# A nanobody against a Pontibacillus globin-sensor domain

The target is a globin-sensor domain-containing protein from Pontibacillus.

Target sequence: MFTTMMKDETIQHVYSSFLEKYPKLLSIYDQEKLEHIRQDTLYHIEHLEAASEFRMDSIFFDYVKWTDSVLSSRGIKTELLIDCFTWIKEIMHIYKQHNKDQGYYTYLLDEGITILNSKVISEKSQ

Starting nanobody, numbered sequentially: QVQLQESGGGLVQAGGSLRLSCAASGNGFRFRSFGWYRQAPGKEREFVAAIFNNKHTLYADSVKGRFTISRDNAKNTVYLQMNSLKPEDTAVYYCASVLEEYWGQGTQVTVSS

In silico complex, binder last:
Amino acid sequence: MFTTMMKDETIQHVYSSFLEKYPKLLSIYDQEKLEHIRQDTLYHIEHLEAASEFRMDSIFFDYVKWTDSVLSSRGIKTELLIDCFTWIKEIMHIYKQHNKDQGYYTYLLDEGITILNSKVISEKSQ
Amino acid sequence: QVQLQESGGGLVQAGGSLRLSCAASGNGFRFRSFGWYRQAPGKEREFVAAIFNNKHTLYADSVKGRFTISRDNAKNTVYLQMNSLKPEDTAVYYCASVLEEYWGQGTQVTVSS
């Protein structure tokens, strides 16, 4: 499980990383949309935690497919979700000694990224 | 493909300082996150410091306050400033991506008492 401190660190890392990689988001998005980046990151964490608690990988994998579908329908590229998962992995990797579930979360995120990459590759081939 | 090359290691007396450099080749340096890791003989490799693409830094507890990681995106280079060195800092120091997908060759740091 993520501690409150780890959730906050992860959310801030993802948020700041988006703004660094996509600086035009500050000129395009209002404050409400920028805060959705934080809320979505929290949702990702909560589904990782649920999958771990119930030992059901499908909780996370079905969530990944659903979230990407919703975001894509709003014009948000799948690559941004892949970036988000990658940044979550970075923080967890550095803090791995503080979270015994870290190995399982990394597995879920890796498989989630594989799912998302398969879609990106397929779309570019068309 | 990212290639990493460390430099700046050497022999130094306890209490001394060294600055390690990690030159990165390949595209996208400014979007990548890097770390320094170290491995002493007979021990597992351990995390030392990280600097993320958003320029935030993190440190292992054993080096906080003594080591400073930094980056120069114009030079595609990551640095580790090591101050107040102790004999237990003796190790081969590796530059790597934070997720450990790419590694340098390592540079030896030896701290004599």

Every structure and binding effect described here is predicted by computation, not measured.

## CDR2 and CDR3 against the target's helices

The starting nanobody is the first reference. The opening design makes the substitution H56L in CDR2, where histidine only grazes the target's Q12 and S16. It is expected to be a weaker binder. No reliable pose emerges, and such faint original contacts do not explain why.

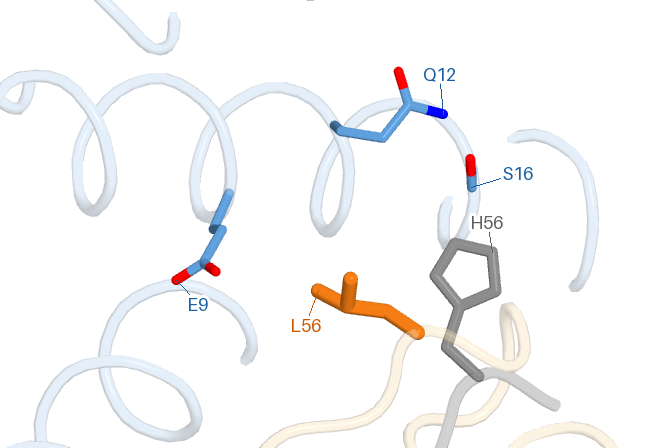
H56L near target E9, Q12 and S16, with the old side chain gray, the new one orange and target residues blue. Here and below, any dashes link polar atoms that lie close in one sampled model; only those that persist from model to model count as bonds in the text.

Next, F52L comes with L99I. In CDR2, F52 rests on the target's H13, I91 and I94, while L99 in CDR3 lies against K89, E90 and H93. A much weaker binder is expected, with no dependable placement. Both substitutions stay hydrophobic, so shape may matter at one or both sites.

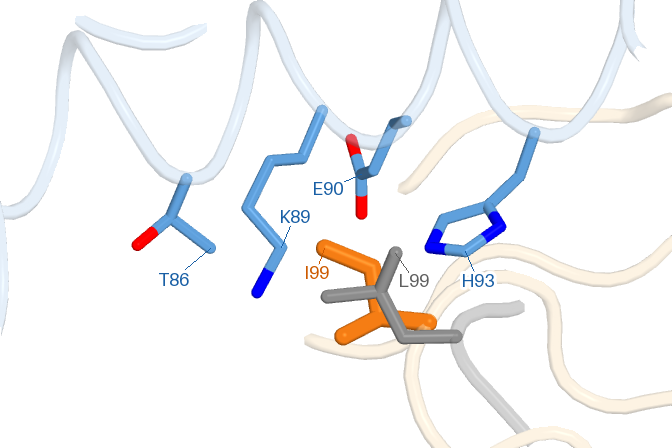
L99I beside target T86, K89, E90 and H93.

F52I and L99F alter those same packing residues, and N53L replaces a hydrogen bond donor to the target's S17. This design is also expected to bind far more weakly. Its pose is uncertain, and poorer packing cannot be separated from the loss of a polar side chain.

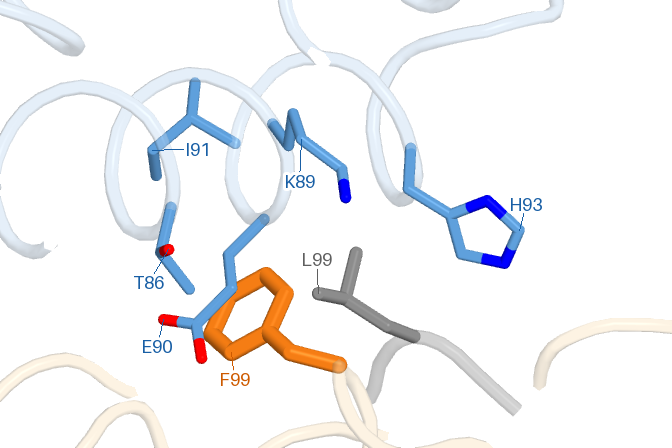
L99F, overlaid on the reference pose, near target K89, E90 and H93.

E100D shortens a CDR3 glutamate that leans on the target's H93 and hydrogen bonds to it. The expectation is a much weaker binder, without a settled pose. Aspartate keeps the charge but may lack the reach.

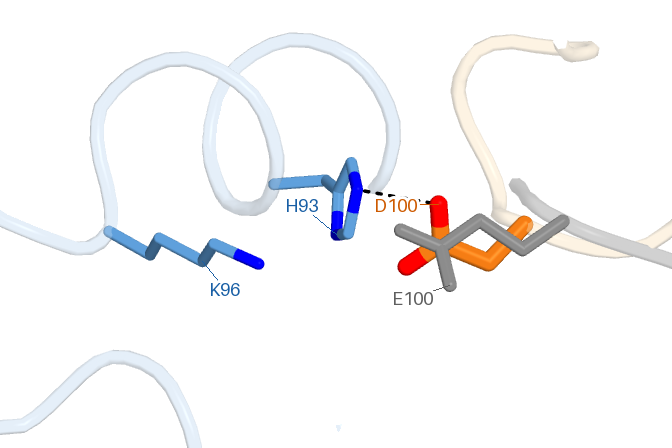
E100D with target H93 and K96.

N54L replaces a CDR2 asparagine that hydrogen bonds to the target's H13 and S17 and touches S16. The design is expected to be a weaker binder and cannot be placed reliably. A bulkier, wholly nonpolar side chain may fit this polar spot poorly.

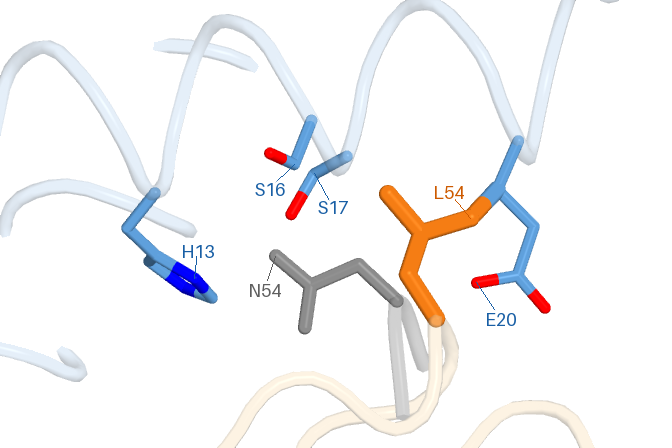
N54L among target H13, S16, S17 and E20.

F52N and N53V together remove the ring on the target's H13, I91 and I94 and the amide bonded to S17. Expected binding is much weaker, and the pose is unresolved. Plausibly, asparagine covers the isoleucines badly, or valine's inability to bond to S17 matters.

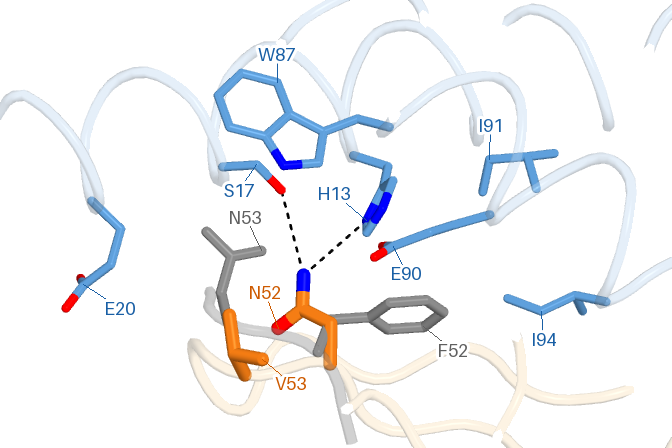
F52N and N53V facing target H13, S17, I91 and I94.

F52T and N53R revisit that pair, joined by V98S in CDR3, where valine sits on the target's E90 and I94 and bonds to H93 through its backbone. A weaker binder is expected, with no trustworthy pose. Less hydrophobic cover for I94 could contribute, though no substitution is isolated.

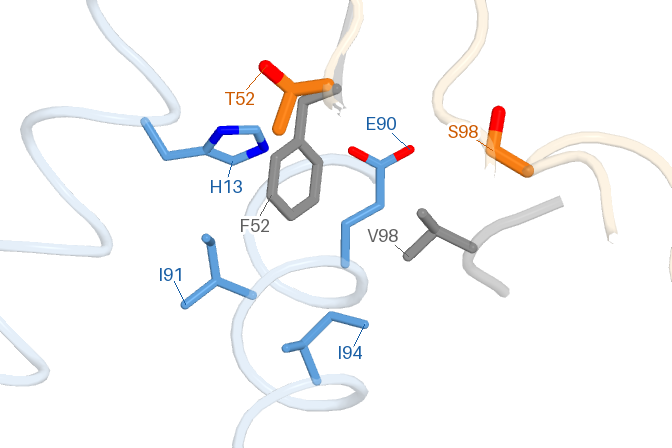
F52T and V98S, overlaid on the reference pose, near target H13, E90, I91 and I94.

## CDR3 and the loop around target K96

E101D shortens a CDR3 glutamate that has no lasting target contact. This design is expected to be a stronger binder and becomes the reference. D101 forms a salt bridge with the target's K96, and framework Y37 now packs against I94 and K96 and hydrogen bonds to the I94 backbone. Meanwhile, binder F31 leaves target K21, F52 leaves I91, and N53 loses its bond to S17. The benefit may therefore come from a reseated interface as much as from the charge pair.

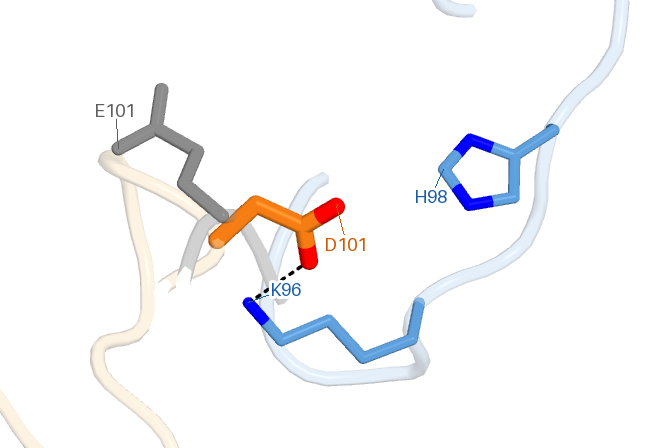
E101D near target K96 and H98, with the old binder overlaid on the new pose.

V98I enlarges a valine that now contacts the target's E90, H93 and I94, with a backbone hydrogen bond to K96. Here a much weaker binder is expected. No credible pose is found, and the contacts offer no clear reason for so large an effect from one added carbon.

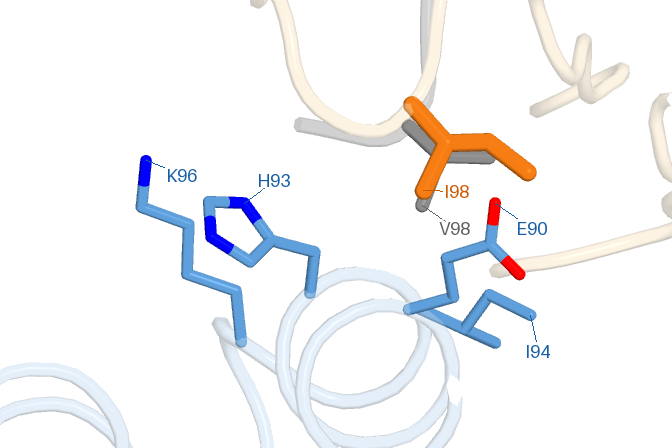
V98I beside target E90, H93, I94 and K96.

F52R, L99S and D101S replace, respectively, the ring on the target's H13, E90 and I94, the leucine on K89, E90 and H93, and the salt bridge to K96. The combination is expected to be a far weaker binder, with no defined pose. Stripping hydrophobic packing from both loops is a plausible cause, but the lost charge could contribute.

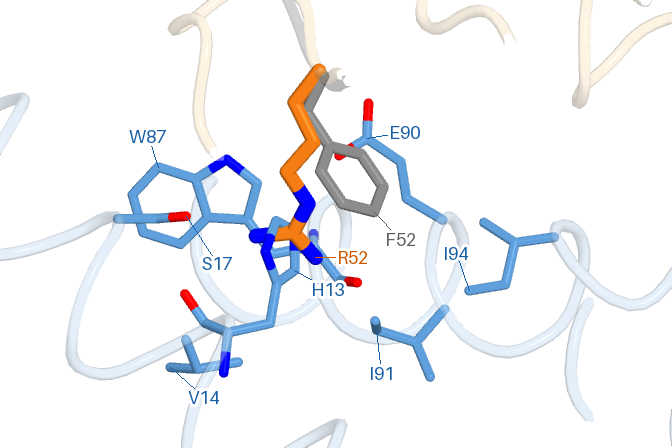
F52R, overlaid on the reference pose, near target H13, W87, E90 and I94.

## The CDR2 edge, CDR1 and binder position 98

N54T changes an asparagine whose remaining contact is a hydrogen bond to the target's S17. A stronger binder is expected, so this becomes the reference. T54 packs against target W87, while binder A50 gains contact with I94 and H56 with S17. Unlike leucine, threonine is compact and partly polar, which may let the loop settle closer.

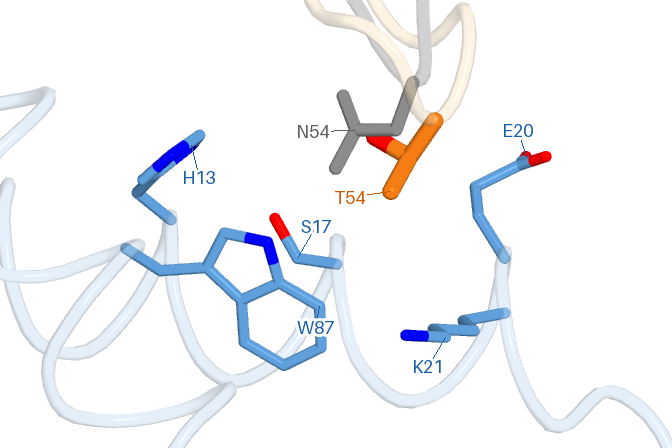
N54T near target H13, S17, E20 and W87.

F29S, H56L and V98I then arrive together. F29 in CDR1 has no persistent contact, H56 now touches and hydrogen bonds to the target's H13 and S17, and V98 still meets E90, H93, I94 and K96. The design is expected to be a stronger binder, and all three substitutions carry forward.

L56 lies along target S16, S17 and E20, I98 keeps valine's contacts, and S29 makes no steady contact. H56L and V98I each fared poorly alone in earlier references, so their effects appear to depend on the surrounding sequence.

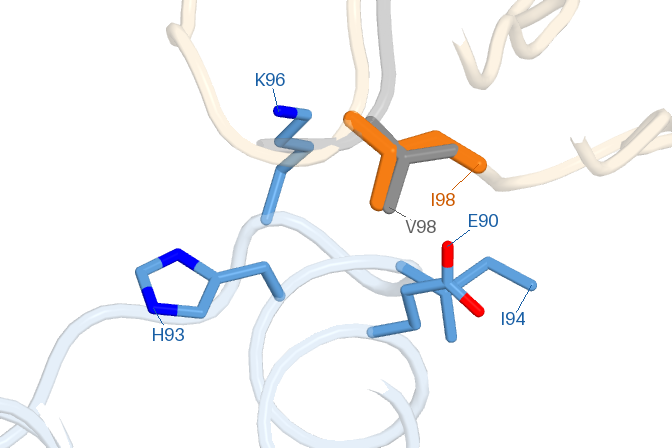
V98I against target E90, H93, I94 and K96.

R30S removes a CDR1 arginine with no regular target contact, while I98V trims the side chain on the target's E90, H93 and I94. This pair is expected to give a much weaker binder. The pose is indeterminate, and the original contacts do not account for the drop.

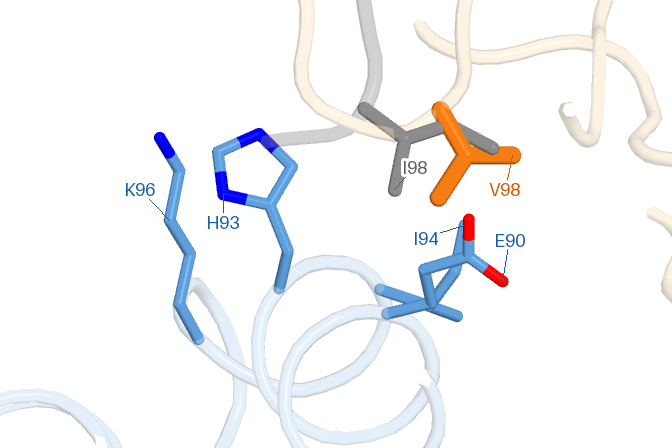
I98V near target E90, H93, I94 and K96.

## The CDR3 contact with target E90 and H93

I98E and L99R put charges in place of the hydrophobic pair covering the target's K89, E90, H93 and I94. The expected result is a far weaker binder with no convincing pose. Burying charge is costly, and binder E98 might also repel target E90.

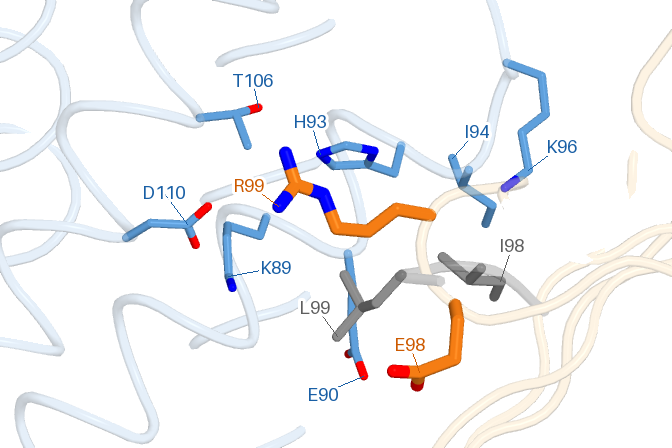
L99R and I98E, overlaid on the reference pose, near target K89, E90, H93 and I94.

I98V is then tried alone, shortening the isoleucine on the target's E90, H93 and I94. It is expected to bind about as well as the reference, which keeps I98. Valine preserves that packing and the backbone bond to K96. This points to R30S, alone or in combination, as the earlier liability, perhaps through CDR1 conformation.

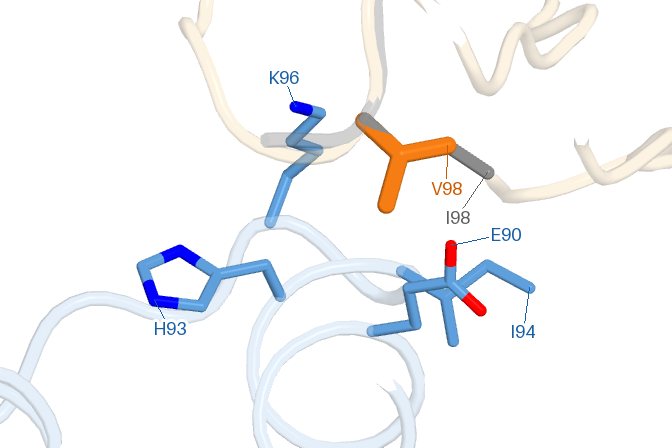
I98V alone, with target E90, H93, I94 and K96.

A50S, A96P and L99V alter an alanine on the target's I94, another that just brushes K96, and the leucine on K89, E90 and H93. A much weaker binder is expected, and no pose is well supported. Added polarity, a backbone distorted by proline or valine's shorter reach could each be responsible.

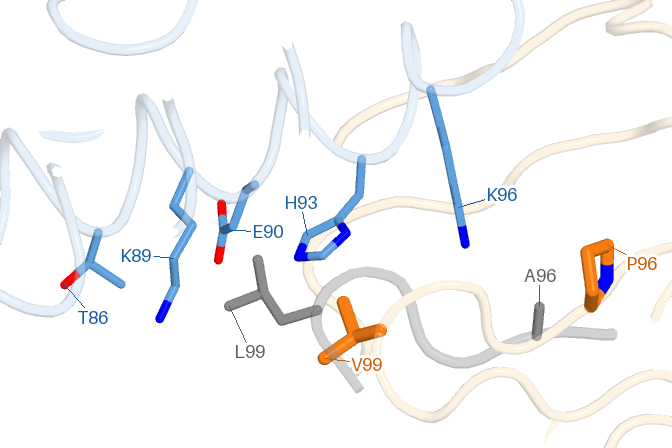
L99V and A96P near target K89, E90, H93 and K96.

## CDR1 and neighbouring CDR2

S29F restores the original phenylalanine and comes with N53S; neither outgoing residue holds a steady target contact. The design is expected to be a stronger binder and takes over as the reference. Neither new residue engages the target consistently, and binder D101 loses its salt bridge to K96, so the contacts leave the gain unexplained.

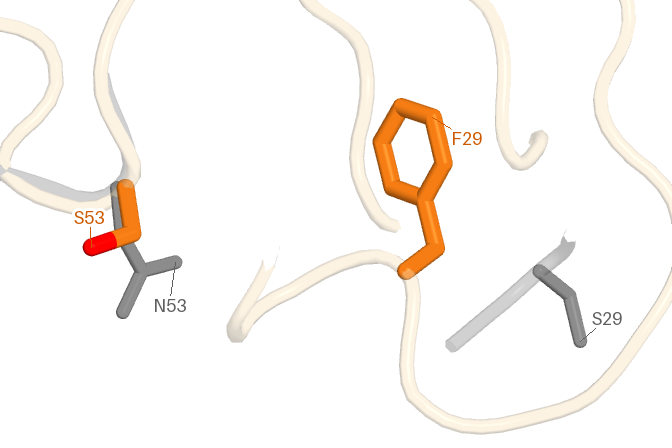
S29F and N53S, with no target residue close enough to be drawn.

S33G removes the CDR1 hydroxyl that hydrogen bonds to the target's E90. Expected binding is far weaker. Glycine scarcely reaches E90, suggesting that the bond is important, although extra backbone flexibility may also hurt.

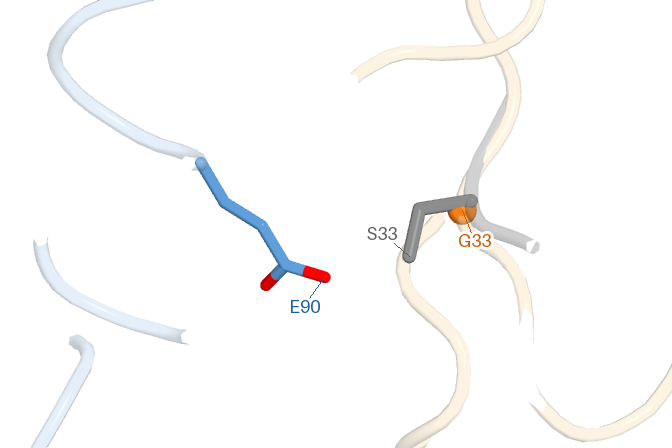
S33G opposite target E90.

## The interface as a whole

The best design carries N53S, N54T, H56L, V98I and E101D. It is expected to be a much stronger binder than the starting nanobody, and its interface is modelled with confidence.

Final sequence: QVQLQESGGGLVQAGGSLRLSCAASGNGFRFRSFGWYRQAPGKEREFVAAIFSTKLTLYADSVKGRFTISRDNAKNTVYLQMNSLKPEDTAVYYCASILEDYWGQGTQVTVSS

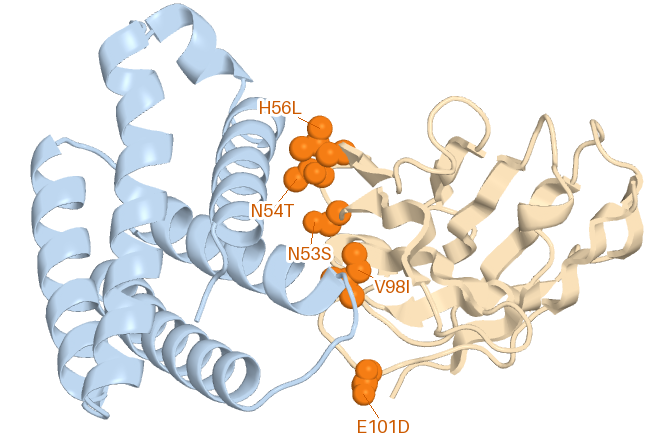
The final complex, with the target pale blue, the binder pale orange and side chains that differ from the start as orange spheres.

The predictions favor hydrophobic cover over the target's E90, H93 and I94. Binder Y37, F47, A50, F52 and I98 surround I94, while L99 lies across K89, E90 and H93. Isoleucine and valine both suit position 98 in the later reference. Phenylalanine at 52 and leucine at 99 look worth keeping, though they were only ever replaced alongside other substitutions.

For polar contacts, the models favor the S33 hydroxyl facing target E90. Target K96 is held by backbone bonds from binder S97, I98 and E100 and by packing from Y37 and W103. Aspartate is preferred over glutamate at 101, even though its salt bridge does not persist. Along the target's S16, S17 and E20, the favored arrangement pairs a compact threonine at 54 with leucine at 56.

The predictions argue against glycine at 33, leucine at 54, aspartate at 100 and a charged pair at 98 and 99. They also suggest caution with R30, since residues without steady target contacts can still shift predicted binding.